Design review of a minibinder against a salmonid PARP catalytic domain

The site posed a mixed chemical problem: a surface built largely from loops, where exposed backbone groups and charges of both signs lay among aromatic and aliphatic side chains. A binder had to cover the nonpolar patches while finding partners for the polar groups it buried. The target was a PARP catalytic domain-containing protein from Salmoninae, and the starting design was a 63-residue minibinder.

Target sequence: MDNFLDTGEHPEDQRTYVMFHGTSIEAAEMIKKNGFTPSRADISMLGAGVYVTRDIQKACNYPPGVSKSKRRVLKVRVDVGKVKIIDKQDHPMQKTWHTEHGYDTAWVPPGVNMVESNRQENCVYDPTRIKVMEVMKVNKKTM

Starting design: MEEKFRLKDHKEMVEFLKERGYDEKLLEAFKYASSMDNMYYIAKRYGMRLELKDDYIILYIKR

Computed backbone of the complex, before any changes:
């Protein structure tokens, strides 16, 4: 059962939620074929993982510099596992939530002034928790 | 003092940084950043600042 949750709502542990990932046409094809490549652990904001969001408008605005006709939004199903809220920069677990504390997903709530967009963010450590349901085009109806 | 560079997109930015001798760790991080907010965060850690637009990127690098 696919769960749609308002972007400001705390996700419950062990649930599956619909989320979105903005990308280019080329990257979307590679992701469908090969799966997601996690970000780098030592540099990325929430450490290693795949960054996805329940906020479709946020997903539609990525990647920068790519025209909307060449953007795609991957509609994904995410098995979030155990969720940790990270609500500020320099949070004690900001990069260690998985490796030292056993969480499967880190969630940055919207509206807490942690990130430039002030929109929600999820980092899913294990790419196998994410399943692509649909490759969507970006257009005025979806924005 | 910041130098300002206008770049077309994410791929051009990665290529630009490679040509300037930034390490593979940074290049891979930008390649797989997967969100604008992660890009902003990564840049800040390397002493850079980004403006991310629909049709171009502005990259600021401290001298």

All structures and binding outcomes here were computed, not measured. Each variant was made from, and compared with, the best design so far, called the incumbent.

1. Bottom line on Y32F: predicted binding was essentially unaffected. In the binder's second helix, either ring rested against target Thr37, suggesting that the hydroxyl contributed little. Binder Ser34 lost its hydrogen bond to the backbone of target Tyr51 at no evident cost. The starting design remained the incumbent.

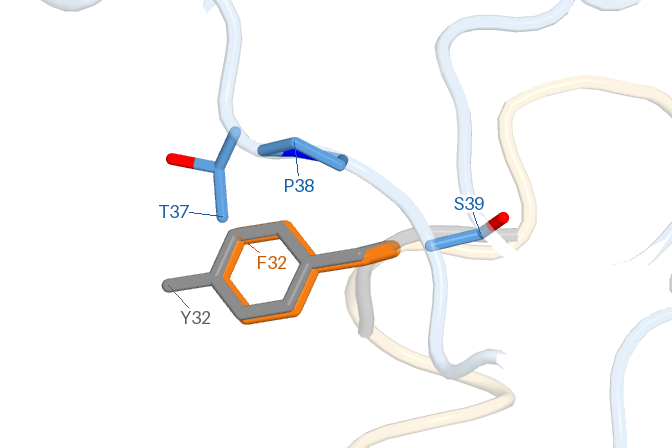
Y32F is shown near target Thr37, Pro38 and Ser39, with the old side chain gray, the new one orange and target residues blue. Each close-up shows one of several predicted models, with close polar atoms joined by dashes; a bond that most other predictions lack is treated as absent in the text.

2. Within the binder, the combined K25Y, Y41L and R45W swaps sharply decreased predicted affinity. Lys25 in helix 2 had formed a salt bridge with target Asp42. In helix 3, Tyr41 had contacted target Ser44, Met45, Gln89 and Lys95, while Arg45 hydrogen-bonded to the target's Asp42 backbone. No reliable binding arrangement emerged, and the blame could not be divided among the swaps.

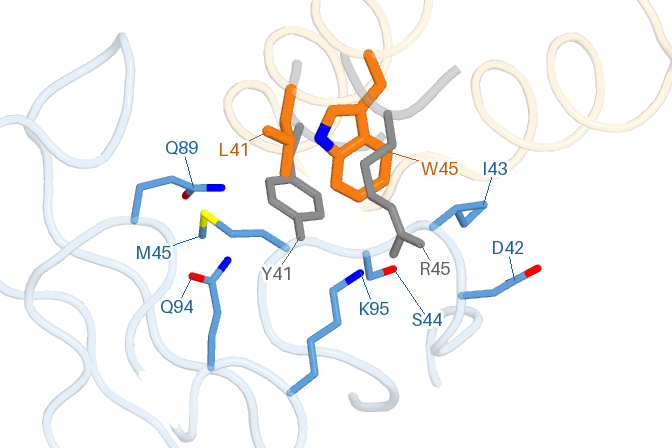
Y41L and R45W are shown with target Asp42, Met45, Gln89 and Lys95.

3. The D55R variant was expected to bind on par with the incumbent. This binder loop position only grazed target Gly65, and arginine added just a brush with Ser67. The charge reversal was probably too peripheral to matter, and it was not kept.

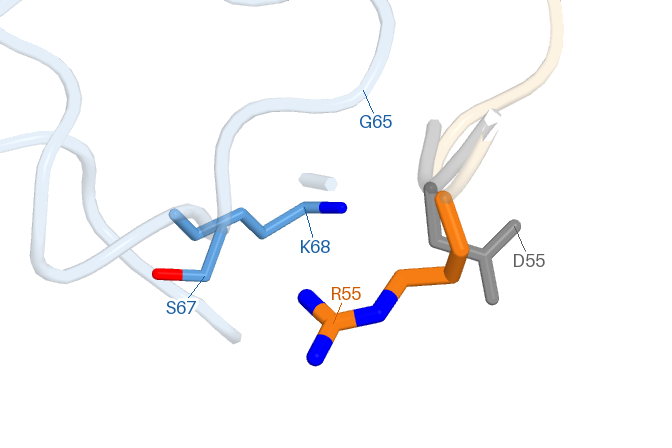
D55R is shown beside target Gly65, Ser67 and Lys68.

4. Bottom line on D37S: far poorer predicted binding. Binder Asp37, in helix 3, had paired with target Lys58, nestled against Val115 and Ser117, and hydrogen-bonded to the Glu116 and Ser117 backbones and the Ser117 side chain. Serine gave no dependable complex, presumably because a short, neutral side chain could not sustain that network.

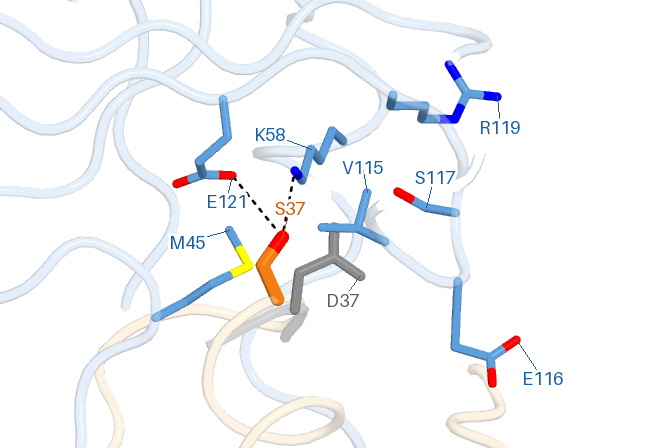
D37S is shown among target Lys58, Val115, Glu116, Ser117 and Glu121.

5. Within the binder, the H10Q swap increased predicted affinity. His10 in helix 1 had scarcely reached target Tyr62 and Pro64, whereas glutamine lay against Tyr62 and hydrogen-bonded to it. The flexible amide apparently outweighed the packing that helix 2 lost at target Arg40 and Thr37. This variant became the incumbent.

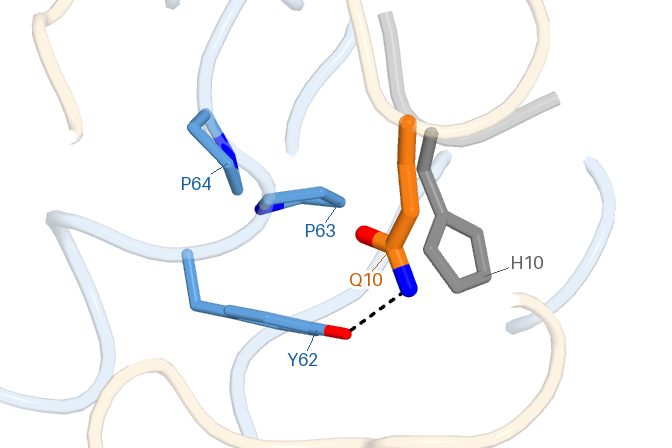
H10Q is shown with target Tyr62, Pro63 and Pro64.

6. The A29V variant was expected to bind more weakly than the incumbent. Both side chains met target Ile43 from helix 2. Elsewhere, binder Met36 gained contact with target Lys58, but Gln10 lost its hydrogen bond to target Tyr62. Branched valine suits helices less well than alanine and may have shifted the fit.

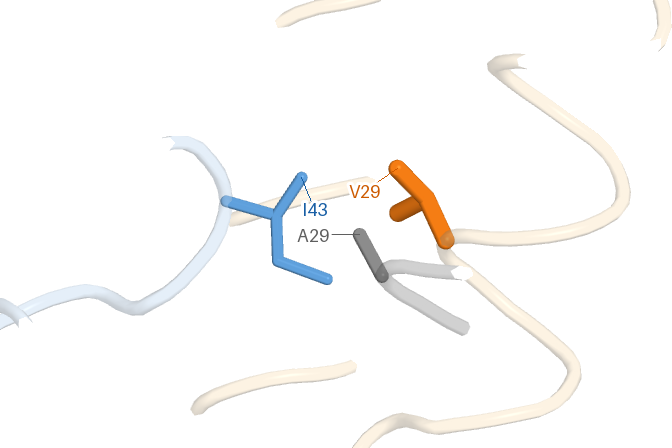
A29V is shown next to target Ile43.

7. Bottom line on Y41P: much poorer predicted binding. The binder's tyrosine had spanned target Ser44, Met45, Gln89 and Lys95, and the proline variant could not be placed with confidence. Proline removed both the broad ring and a backbone hydrogen-bond donor, so it may have damaged helix 3 as well as the interface.

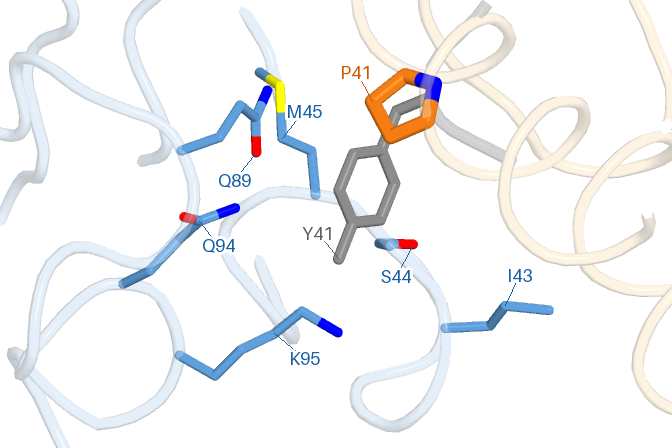
Y41P is laid onto the earlier design's pose, near target Ser44, Met45, Gln89 and Lys95.

8. Within the binder, the N38D swap decreased predicted affinity. Asn38 in helix 3 had hydrogen-bonded to the backbone of target Met45 and leaned against Tyr51. Aspartate retained a bond to that backbone but packed against Ser44 in place of Tyr51. Since the two side chains are similar in shape, the cost of burying a charge was a plausible cause.

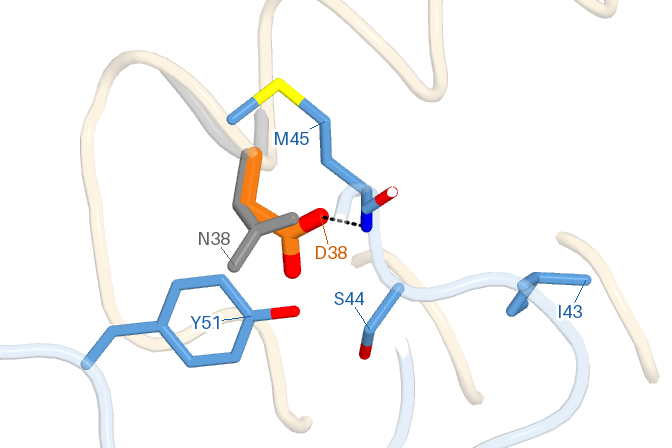
N38D is shown with target Ser44, Met45 and Tyr51.

9. The M36D variant was expected to bind about as well as the incumbent. Early in helix 3, it exchanged packing against target Asn61 for a salt bridge with Lys58. Binder Arg45 and Asp54 also gained hydrogen bonds to the target backbone. The cost of stripping water from the carboxylate may have offset these gains, and the swap was not kept.

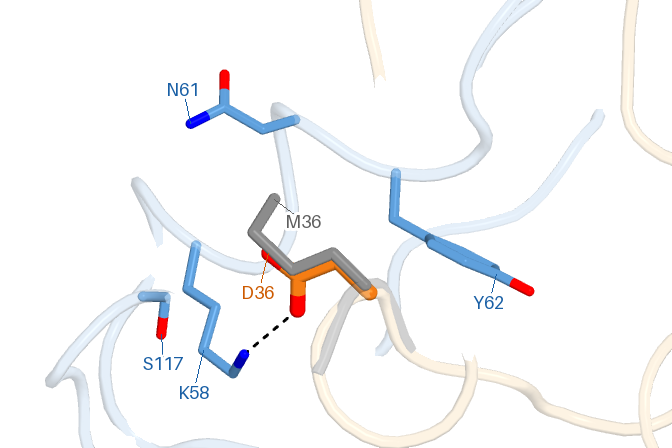
M36D is shown near target Lys58, Asn61 and Tyr62.

10. Bottom line on L52I: predicted binding was about the same. Both isomers covered target Pro64 from the binder's second strand, suggesting that this nonpolar contact tolerated either branching pattern. Binder Lys25 lost its packing against target Asp42, and the incumbent stood.

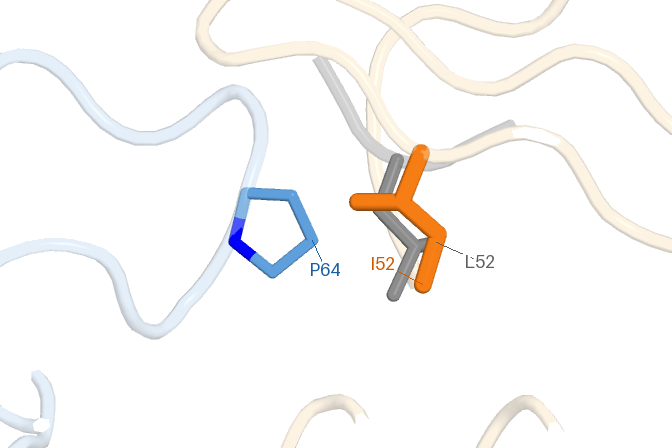
L52I is shown beside target Pro64.

11. Within the binder, the D37H swap greatly decreased predicted affinity. No trustworthy arrangement replaced the one in which aspartate engaged target Lys58, Glu116 and Ser117. Like serine, the bulkier histidine removed a negative charge near target Glu121, but any relief of that repulsion seemed minor beside the loss of the carboxylate's bonds.

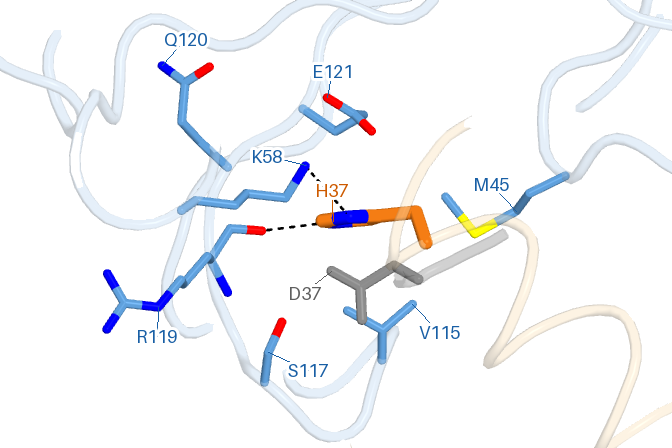
D37H is shown among target Lys58, Val115, Ser117 and Glu121.

12. The Y41R variant was expected to bind far more weakly than the incumbent. Arginine still touched target Met45 and hydrogen-bonded to Gln89, but gave up the ring's packing against Ser44, Gln89 and Lys95. Binder Lys25 also lost its salt bridge to target Asp42. A flexible cation near target Lys95 appeared a poor substitute for an aromatic face.

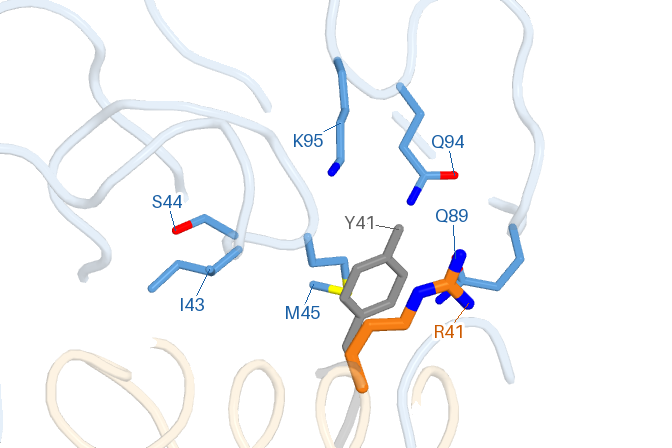
Y41R is shown with target Ser44, Met45, Gln89 and Lys95.

13. Bottom line on K11D, K25D and N38T together: poorer predicted binding. Binder position 11, in helix 1, had no lasting target contact either way. Asp25 forfeited the salt bridge to target Asp42, while Thr38 kept the backbone bond to target Met45 but lost contact with Tyr51. Binder Gln10 and Asp37 also lost hydrogen bonds, although Ser35 and Met36 gained contacts. No swap could be singled out.

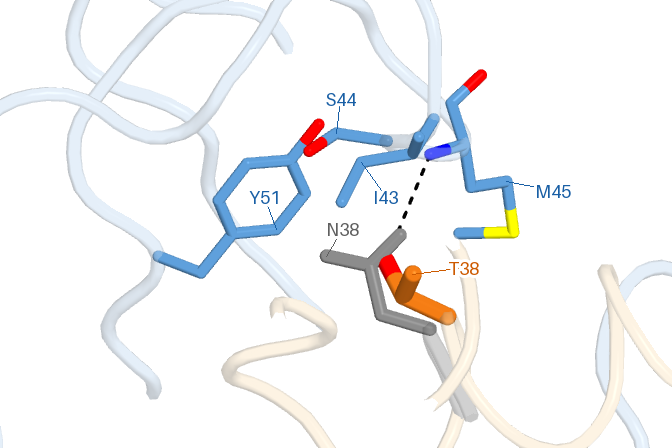
N38T is shown near target Ser44, Met45 and Tyr51.

14. Within the binder, the S34Q swap increased predicted affinity. In the incumbent, this loop serine only skimmed the target. Glutamine lay against target His21 and hydrogen-bonded to the Thr37 and Tyr51 backbones, while its own backbone bonded to target Tyr62. Its length probably brought the amide within reach of these backbone groups. Helix 2 also regained packing at target Arg40 and Thr37. S34Q joined H10Q in the incumbent.

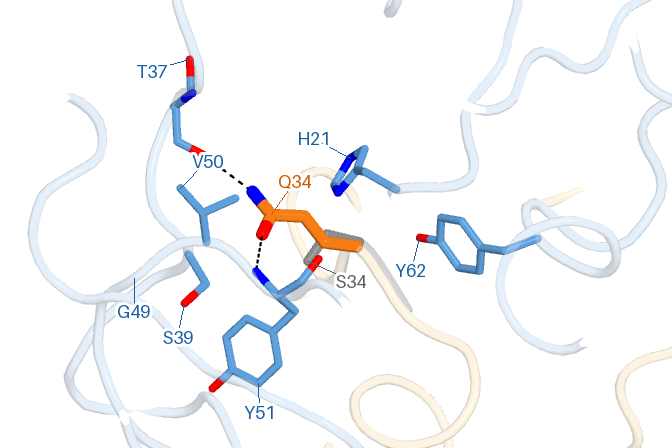
S34Q is shown among target His21, Thr37, Tyr51 and Tyr62.

15. The variant combining M36N, K53T and K62P was expected to bind more strongly than the incumbent. Asn36 replaced packing against target Asn61 and Tyr62 with a hydrogen bond to the Asn61 backbone. Loop residue Thr53 preserved the main-chain bond to target Gly65, and binder position 62, in strand 3, still made no steady contact. Binder Gln10 gained packing against target Tyr62, while Met39 left Tyr62 and Pro64. The new hydrogen bond may have helped, but its effect was not isolated. All three swaps were carried forward.

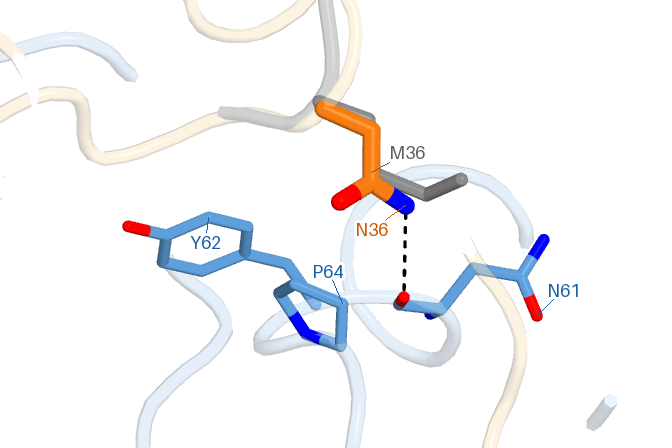
M36N is shown with target Asn61, Tyr62 and Pro64.

16. Bottom line on A29P: poorer predicted binding. Proline still met target Ile43, but its helix 2 neighbors suffered: Lys25 lost the salt bridge to target Asp42, and Tyr32 lost contact with target Thr37. As with valine, a side chain less suited to a helix probably disturbed contacts beyond its own.

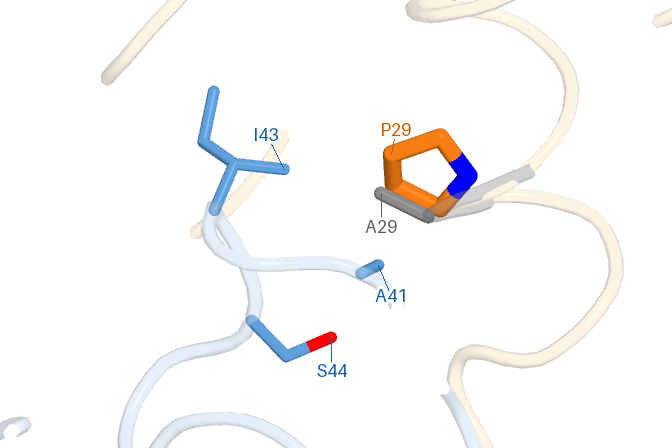
A29P is shown beside target Ala41, Ile43 and Ser44.

17. Within the binder, the combined D9L, D37E and Y41F swaps sharply decreased predicted affinity. Loop residue Leu9 loosened the contact with target Gly65. Glu37 kept a hydrogen bond to target Ser117 but lost the Lys58 salt bridge and the backbone bonds, whereas Phe41 retained the tyrosine's packing. The longer acid was therefore the likeliest cause, though it was not tested alone.

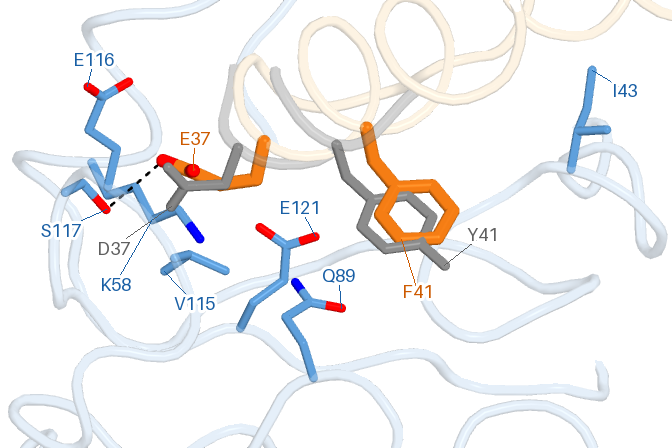
D37E and Y41F are shown with target Lys58, Gln89, Glu116 and Ser117.

The best design overall was variant 15, carrying H10Q, S34Q, M36N, K53T and K62P. Its predicted binding was far better than that of the starting design, and its interface was modelled with confidence.

Final design: MEEKFRLKDQKEMVEFLKERGYDEKLLEAFKYAQSNDNMYYIAKRYGMRLELTDDYIILYIPR

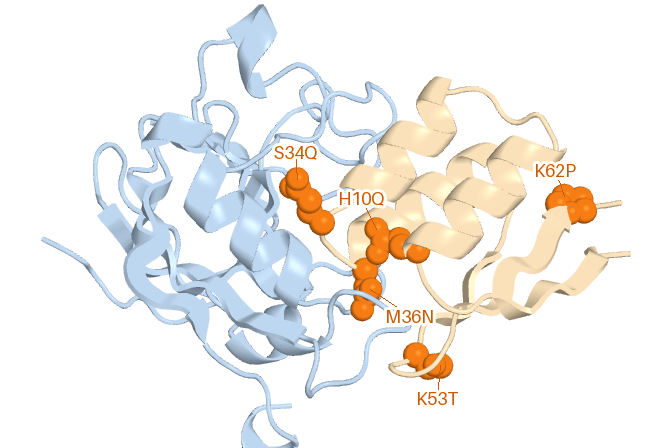
The whole final complex is shown with the target pale blue, the binder pale orange and side chains that differ from the start as orange spheres.

The predictions favored an interface centered on binder helix 3: aspartate at 37 for target Lys58 and the Glu116–Ser117 loop, neutral asparagine at 38 for target Met45 and Tyr51, and tyrosine at 41 across target Ser44, Met45, Gln89 and Lys95. Around this core they favored neutral amides, with glutamine at 10 for target Tyr62, glutamine at 34 for the target's Thr37 and Tyr51 backbones and, less certainly, asparagine at 36. Alanine suited position 29 against target Ile43, and lysine at 25 plausibly complemented target Asp42. Position 32 accepted tyrosine or phenylalanine, and position 52 leucine or isoleucine. The predictions argued against replacing Asp37, probably even with glutamate, and against removing the ring at 41, placing an acid at 38, or putting valine or proline at 29.